# Mutations in a nanobody against trans-3-hydroxy-L-proline dehydratase

The starting design was a 124-residue nanobody modelled against trans-3-hydroxy-L-proline dehydratase (lhpH) from Colwellia psychrerythraea. All structures and changes in binding described here were computed, and none was measured.

Target sequence: MTKNIAQAAVKFEQWQPKIEQESYLTINSLECHTGGEPLRIITSGFPVLKGNTILAKANDCKQNYDQLRRALMFEPRGHADMYGAIITDAERDDSHFGAVFIHNEGYSSMCGHAVIALTKTAVESGVVARTGDVTQVVIDVPCGQIYAMAYSHNNVVKHVSFQCVPSFVYAKDQQVEVDGIGMVQFDIAYGGAFYAYVQASSLGLSLVPEQQEKLIAYGRKIKQAIIPQFEINHPTTAELSFLYGVIFIDDSPNQDVHSRNVCIFADGELDRSPTGSGVSGRIALHHAKQQIVLNETITIESILASSFSVRAIETVCFAGFDAVIPEVTGDAYVCGKGQWFINAEDPLKYGFLLR

Starting design: QVQLVESGGGLVQAGGSLRLSCAASEYDFTNWAMAWFRRAPGKEREFVAAISRTGGYTYYADSVKGRFTISRDHAKNTVSLQMNSLRPEDTAVYYCAIKYGAGMDSTPDQYNYWGQGTRVTVSA

The predicted pose of the binder on its target:
């Protein structure tokens, strides 16, 4: 039983919409972050999405309930660069559950920081029964089936690892003239999404929170300059044939880590984490450049100095590409539980962004 | 998958009563309104009754007001239709439907999921 901080606080805490207040929708969530990147896990009150696949469920959400995505991702319930997952039934018989990924700009097919948070909370909530100190969690996501491992100590998940999709170099040693910046050198790699990788120091950028506006502006300009000059073709899936973002790379002031990443993705969103698909593409680049060997683990920091570890665990041939299978390891934290009210009478019910 | 299963249909004499029930799958339907529709032989599907997501408001077609009562049980995910003073004109297949969101609606196109129906026959 929680003791209140004042006598009056009891009544504030007990507030709920009355039965007569038909205008309210109530949605519940579990609030997490992975390396600083938020994950709002939507657990109840959302529509039951139609479709036999996670991709179909995501399309149902996009076509029929996108206003609810905005309500939960935008201010005042969310914020700029907010991220979420809608829990669904599994698509496959051997999966534990499914997830649709949402954010400010729309929907994602895969999200590493979300997999880490979902895996931790699935084990700690009992969605997946523990099988010892290491528990496997299997999640259906729009791009396929994800196998993750939760590593526990005293019933607390301490870290999560998952194997990523075959990751490969698409183009090396490219350059593009970017208006207002100059000549930009980059590589393109795939680790679940296509990214252009750019050395930050070559552009006078520092990977620090104080430069976030400049990093976003440069990321947008560079992406816009690359798109018309480079055709991105996913070898098996036409819907993935696009440049998702730009990842700035730099050395870290922390000599105990390999380097730092800052990803500007979608339409100018900044990932607070090191970006799971981004470090997957990086490990493919480093392996192809003979800068690492299989099973050599490197630690990559985010703009917040949080980190993921990554290694290439094997090589595979993927649709003619020399690919690796990355393993990404990270930590997530539960930072809240939410009960959100969307009032049909509220003229701002579907949120806003002032950024 | 969402499934809705109606029960309680059958043959009844004019002036009699029937109670229809509809059981919904075990999802959270807190934010969902529920309704009954019907289709008489040779006619289009028509609205019968709706109940709001909280159960606080009900809405009836004019043809059934005072004779039919809709109710719901949130714990059991069920909606019921008590039909009294039945008339031969009430003969139809009765369908349960649910709709996400606030408010009620008499328009079939607004409903997300439908049952397969249960037949009610009212003899003279």
């Amino acid at each position: 039983m929680t003791k209140n901080i004042a006598q009056a606080a009891v009544k504030f805490e007990q507030w709920q919409p009355k039965i007569e207040q038909e205008s309210y929708l109530t949605i519940n969530s579990l609030e997490c972050h992975t390396g600083g990147e938020p994950l709002r896990i939507i657990t109840s009150g959302f529509p039951v999405l139609k479709g036999n696949t996670i991709l179909a469920k995501a399309n149902d959400c996009k076509q029929n309930y996108d206003q609810l995505r905005r309500a939960l991702m935008f201010e005042p319930r969310g914020h700029a660069d907010m991220y979420g997952a809608i829990i669904t039934d599994a698509e496959r018989d051997d999966s534990h559950f499914g997830a649709v990924f949402i954010h400010n700009e729309g929907y994602s097919s895969m999200c590493g920081h979300a997999v880490i948070a979902l895996t931790k909370t699935a084990v700690e909530s009992g969605v997946v029964a523990r099988t010892g100190d290491v528990t496997q969690v299997v999640i259906d996501v729009p791009c396929g089936q994800i196998y993750a491992m939760a590593y526990s100590h005293n019933n607390v998940v301490k870290h999560v690892s998952f194997q990523c999709v075959p990751s490969f170099v698409y183009a090396k040693d490219q350059q593009v003239e970017v208006d207002g910046i100059g000549m930009v050198q980059f590589d393109i790699a795939y680790g679940g999404a296509f990214y252009a990788y750019v050395q930050a120091s070559s552009l006078g950028l520092s990977l620090v929170p104080e430069q976030q506006e400049k990093l976003i502006a440069y990321g947008r300009k560079i992406k816009q300059a690359i798109i018309p000059q480079f055709e991105i073709n996913h070898p098996t899936t036409a819907e993935l044939s696009f440049l998702y973002g730009v990842i700035f790379i730099d050395d870290s002031p922390n000599q105990d880590v390999h380097s730092r990443n800052v990803c500007i993705f979608a339409d100018g969103e900044l990932d607070r984490s090191p970006t799971g698909s981004g470090v997957s593409g990086r490990i493919a680049l480093h392996h192809a450049k003979q800068q690492i060997v299989l099973n050599e683990t490197i630690t990559i920091e985010s703009i917040l100095a949080s980190s993921f570890s990554v290694r290439a665990i094997e090589t595979v041939c993927f649709a003619g590409f020399d690919a690796v299978i990355p393993e990404v390891t990270g930590d997530a934290y539960v930072c809240g539980k939410g009960q959100w009210f969307i009032n049909a009478e509220d003229p701002l019910k579907y949120g806003f962004l002032l950024r | 998958q969402v499934q809705l299963v109606e029960s309680g249909g059958g043959l009844v004499q004019a002036g009699g009563s029937l109670r229809l029930s509809c059981a919904a799958s075990e999802y959270d339907f807190t934010n969902w309104a529920m309704a009954w529709f019907r289709r008489a032989p040779g006619k289009e599907r028509e609205f019968v009754a709706a109940i709001s997501r909280t159960g606080g408001y009900t809405y009836y077609a004019d043809s059934v007001k005072g004779r039919f009562t809709i109710s719901r049980d949130h714990a059991k995910n069920t909606v019921s239709l008590q039909m009294n003073s039945l008339r031969p004109e009430d003969t139809a297949v009765y369908y349960c439907a649910i709709k996400y969101g606030a408010g009620m609606d008499s328009t079939p196109d607004q409903y997300n999921y439908w049952g397969q129906g249960t037949r009610v026959t009212v003899s003279a």

Residues are numbered sequentially along each chain, without an antibody numbering scheme.

The binder lay mainly across two stretches of the target. Its CDR2 loop met the loop and strand from target I19 to L25, while CDR1 and CDR3 gathered around target S44 to K50. Binder N31 bridged the two, hydrogen bonding to the backbone of target T26 and G45.

## W to I at position 32 and Y to Q at position 113

In the starting design, binder W32 rested on target P47 and V48, while binder Y113 hydrogen bonded to the V48 backbone and lay against target K50. The variant with both mutations scored far below the start.

It had no reliable placement on the target. Removing two aromatic rings around V48 probably cost important packing, though their effects could not be separated.

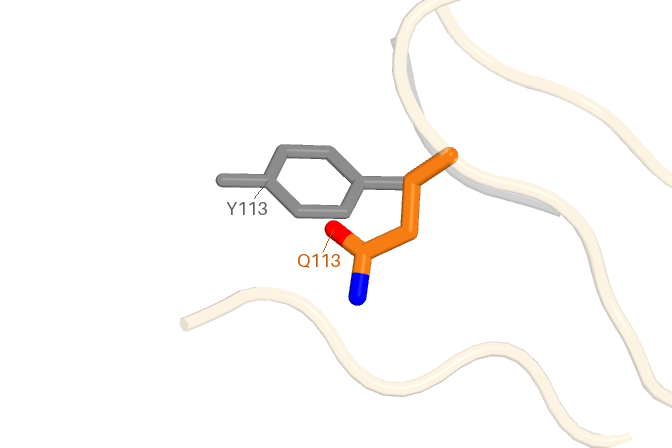
Y to Q at position 113, with the earlier binder overlaid on the new pose and no target residue near enough to draw; close-ups show old side chains in gray, new ones in orange and target residues in blue. Only one of the repeated predictions is pictured each time, with dashes for its possible hydrogen bonds; the description keeps to bonds found in a majority of the models.

## W to F at position 32

This mutation put a smaller aromatic ring where binder W32 had covered target P47 and V48. The result was a much poorer predicted binder than the start.

No dependable pose emerged, which suggested that aromatic character alone was insufficient here. Phenylalanine lacks both the breadth of tryptophan and its polar NH.

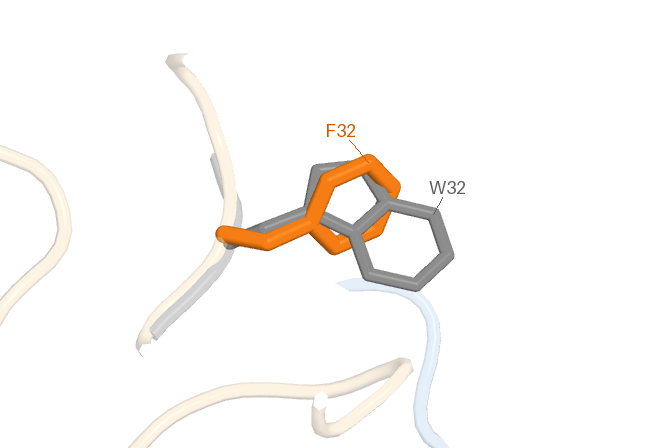
W to F at position 32, with the earlier binder overlaid on the new pose and no target residue near enough to draw.

## W to Y at position 32 and N to D at position 112

Binder W32, on target P47 and V48, was changed along with binder N112, which hydrogen bonded to target Y65 and, through its own backbone, to K50. This variant scored above the start and became the best design so far.

Y32 kept the P47 packing and added a hydrogen bond to the V48 backbone. D112 retained the bond to K50 but lost the one to Y65. Given the phenylalanine result, the tyrosine hydroxyl plausibly compensated for the smaller ring, but the gain belonged to the pair, and both mutations were carried forward.

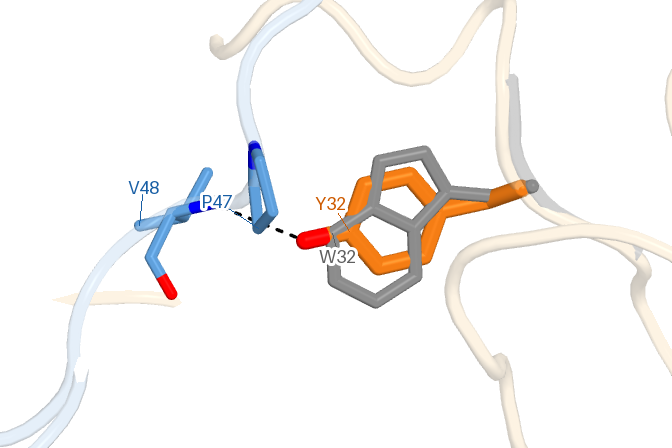
W to Y at position 32, with target P47 and V48.

## D to K at position 28 and D to N at position 112

Binder D28 touched target S44 and hydrogen bonded to the G45 backbone, while the backbone of binder D112 bonded to target K50. With both replaced, the design was expected to be a far weaker binder than the best design so far.

Its position on the target was uncertain. Since the start had accommodated N112, the charge reversal at position 28 was the likelier cause, although it was not tested alone.

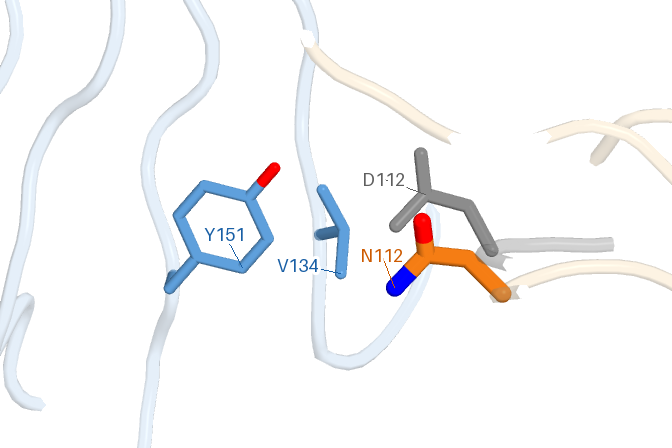
D to N at position 112, with the earlier binder overlaid on the new pose and target V134 and Y151 drawn.

## A to M at position 102

Binder A102, in CDR3, made no consistent contact with the target. Methionine there scored about level with the best design so far and was not kept.

M102 reached target S23, L25 and A344, but several CDR2 contacts disappeared, including that of binder R53 with L25. The gains and losses may have cancelled.

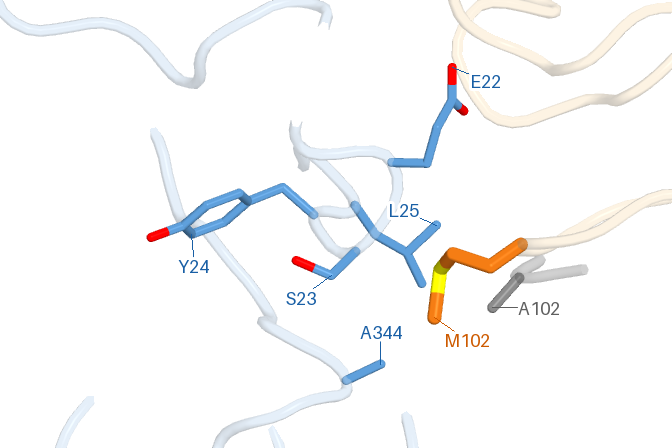
A to M at position 102, with target E22, S23, Y24, L25 and A344.

## A to L at position 102

Leucine, a branched hydrophobic residue, next replaced the same unengaged binder A102. Predicted binding was essentially unchanged, so alanine stayed.

L102 met the same target residues as methionine had, and binder R53 again left target L25. Filling this space seemed to trade one contact for another.

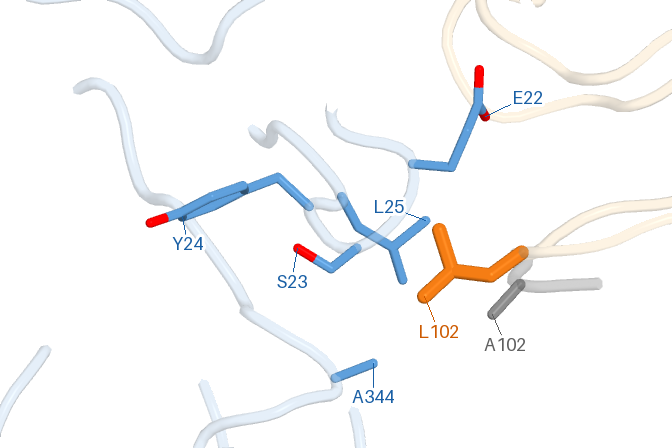
A to L at position 102, with target E22, S23, Y24, L25 and A344.

## R to H at position 53

Binder R53 hydrogen bonded to the backbone of target E22 and Y24 and leaned on Y24 and L25. Histidine gave a better predicted binder, which became the best design so far.

H53 preserved the Y24 backbone bond and sat against E22 and L25. The contacts alone did not explain the gain. Possibly a compact ring cost less to hold in place than the long, flexible arginine.

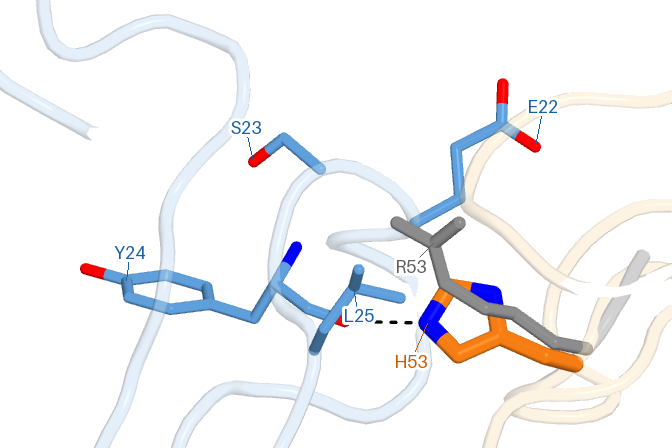
R to H at position 53, with target E22, S23, Y24 and L25.

## S to N at position 52 and G to K at position 101

Binder S52 only grazed target E22, and binder G101 was similarly marginal at target L25. Enlarging both produced a variant that scored below the best design so far, and neither mutation was kept.

N52 pressed against E22, and K101 lay on L25 and hydrogen bonded to target Y350. However, binder T54 lost its packing with target I19, and binder Y100 its packing with L25. Those losses, or the loss of glycine's backbone freedom, may have outweighed the additions.

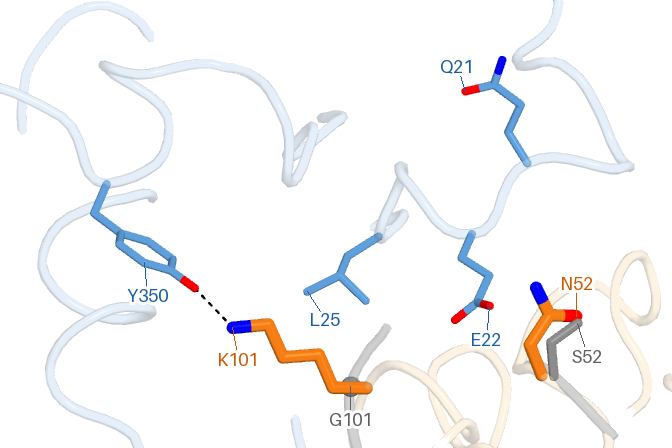
S to N at position 52 and G to K at position 101, with target Q21, E22, L25 and Y350.

## H to Y at position 53

Binder H53 contacted target E22 and L25 and bonded to the Y24 backbone. The tyrosine variant was expected to bind about as well as the best design so far, and histidine was retained.

Y53 packed against E22 and Y24 and hydrogen bonded to both backbones, but gave up L25. Either polar ring appeared to suit this stretch of exposed backbone.

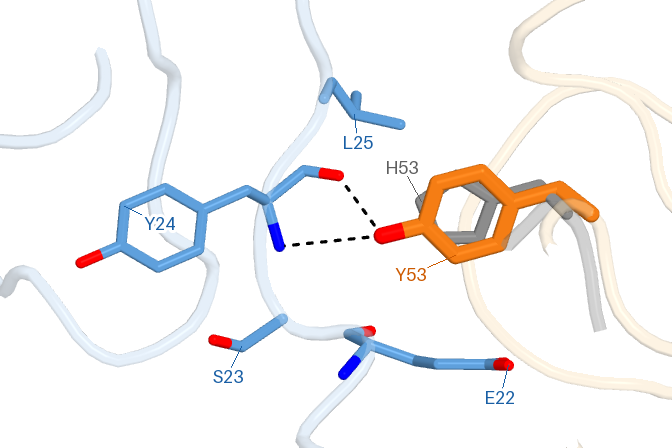
H to Y at position 53, with target E22, S23, Y24 and L25.

## Y to V at position 100 and Y to D at position 113

Binder Y100 nestled among target L25, F46, P47, Y65 and L68 and hydrogen bonded to the G45 backbone. Binder Y113 engaged target K50 and the V48 backbone. Replacing both gave a far poorer predicted binder than the best design so far.

The modelled complex was too uncertain to interpret. Both replacements were presumably too short to reproduce the tyrosine contacts, but neither could be blamed individually.

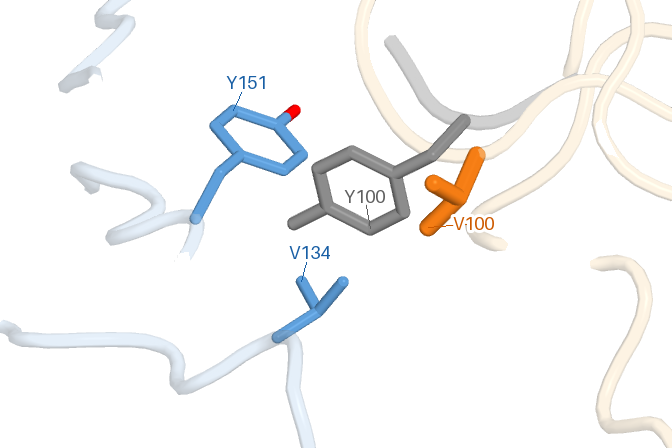
Y to V at position 100, with the earlier binder overlaid on the new pose and target V134 and Y151 drawn.

## Y to K at position 57 and Y to W at position 113

Binder Y57 rested against target E22, and binder Y113 lay on target K50 while bonding to the V48 backbone. The double variant was expected to be a stronger binder and became the best design so far.

K57 stayed against E22 and W113 against K50, although the V48 bond was gone and binder Y100 no longer touched target Y65. Lysine may have complemented the acidic loop, though no salt bridge appeared, and the broad indole may have covered K50 better. Both were carried forward, their shares unresolved.

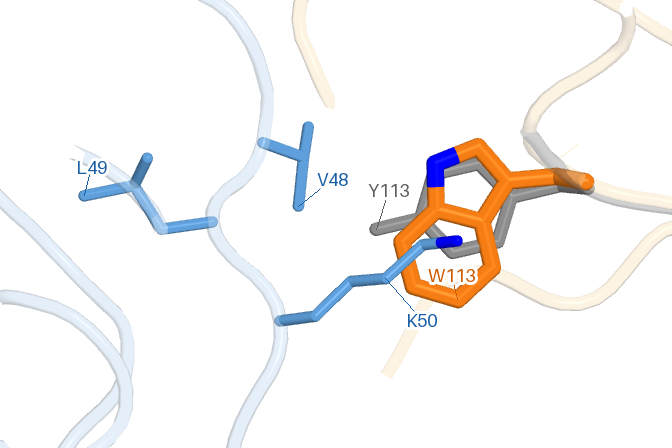
Y to W at position 113, with target V48, L49 and K50.

## Y to F at position 100

This mutation removed only the hydroxyl from binder Y100, which bonded to the target G45 backbone amid L25, F46, P47 and L68. The variant scored far below the best design so far.

No trustworthy pose remained. Because the ring was preserved, the result pointed to the hydrogen bond with G45 as an anchor.

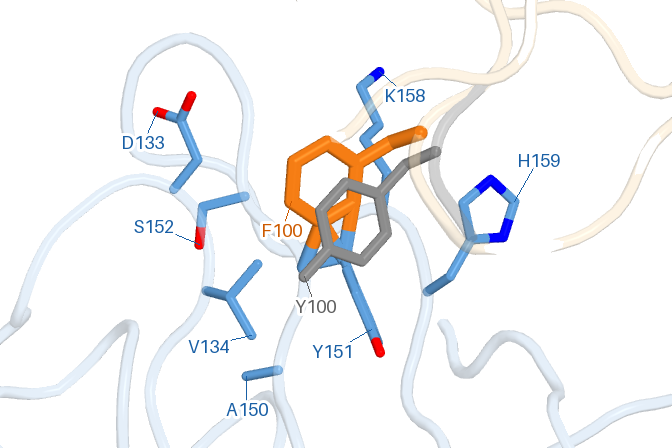
Y to F at position 100, with the earlier binder overlaid on the new pose and target residues including D133, V134 and Y151.

## T to W at position 54

Binder T54 touched target I19 and hydrogen bonded to its backbone. Tryptophan made a poorer predicted binder than the best design so far and was dropped.

W54 spread over target I19 to E22, and binder K57 gained a salt bridge to E22. Yet the I19 hydrogen bond vanished, as did the bond from binder S52 to E22. The bulky ring probably disturbed a close polar fit.

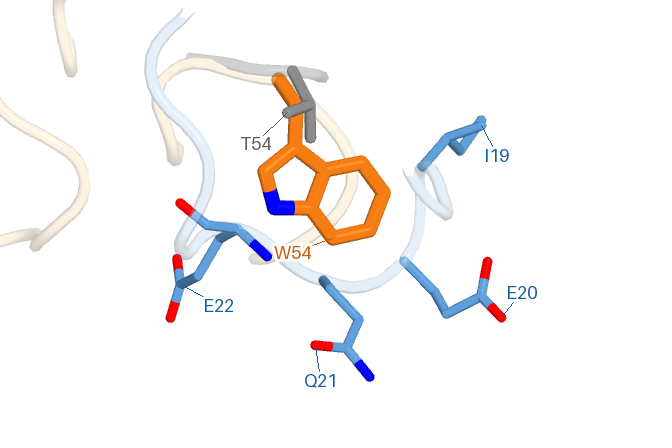
T to W at position 54, with target I19, E20, Q21 and E22.

## S to K at position 52 and H to W at position 53

Binder S52 hydrogen bonded to target E22, and binder H53 contacted E22, L25 and the Y24 backbone. Together the mutations scored on a par with the best design so far and were not adopted.

K52 lay against E22, whereas W53 found no lasting contact and binder T54 left target I19. New contacts, including a backbone hydrogen bond from binder G56 to E22, may have compensated.

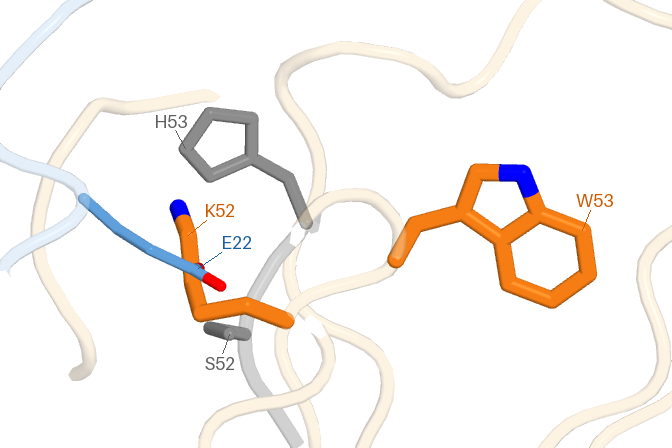
S to K at position 52 and H to W at position 53, with the earlier binder overlaid on the new pose and target E22 drawn.

## The resulting design and the target's preferences

The best design overall carried W to Y at position 32, R to H at 53, Y to K at 57, N to D at 112 and Y to W at 113. It was a far better predicted binder than the start, with a confidently modelled interface.

Final design: QVQLVESGGGLVQAGGSLRLSCAASEYDFTNYAMAWFRRAPGKEREFVAAISHTGGKTYYADSVKGRFTISRDHAKNTVSLQMNSLRPEDTAVYYCAIKYGAGMDSTPDQYDWWGQGTRVTVSA

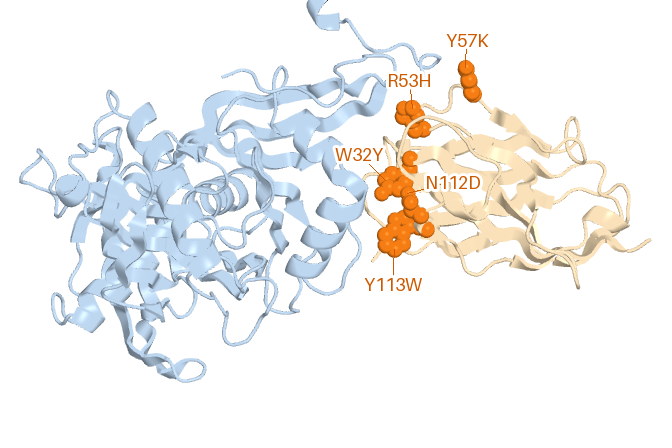
The whole final complex, with the target in pale blue, the binder in pale orange and side chains that differ from the start as orange spheres.

The predictions favored aromatic side chains with polar groups along target G45 to V48. Binder positions 100 and 32 mattered most clearly: tyrosine at each combined packing with a hydrogen bond to the target backbone. A large aromatic at binder 113 suited target K50, and aspartate at 28 appeared worth preserving, though both conclusions rested on paired mutations, as did the support for K57 and D112. Binder Y27 and N31 also held the interface but were never varied.

Against target I19 to L25, the predictions favored histidine or tyrosine over arginine at binder 53, and small, polar threonine over tryptophan at 54. They argued against phenylalanine at 32 or 100, and against adding bulk merely to touch more surface, which brought no benefit at 102 or in the paired change at 52 and 101.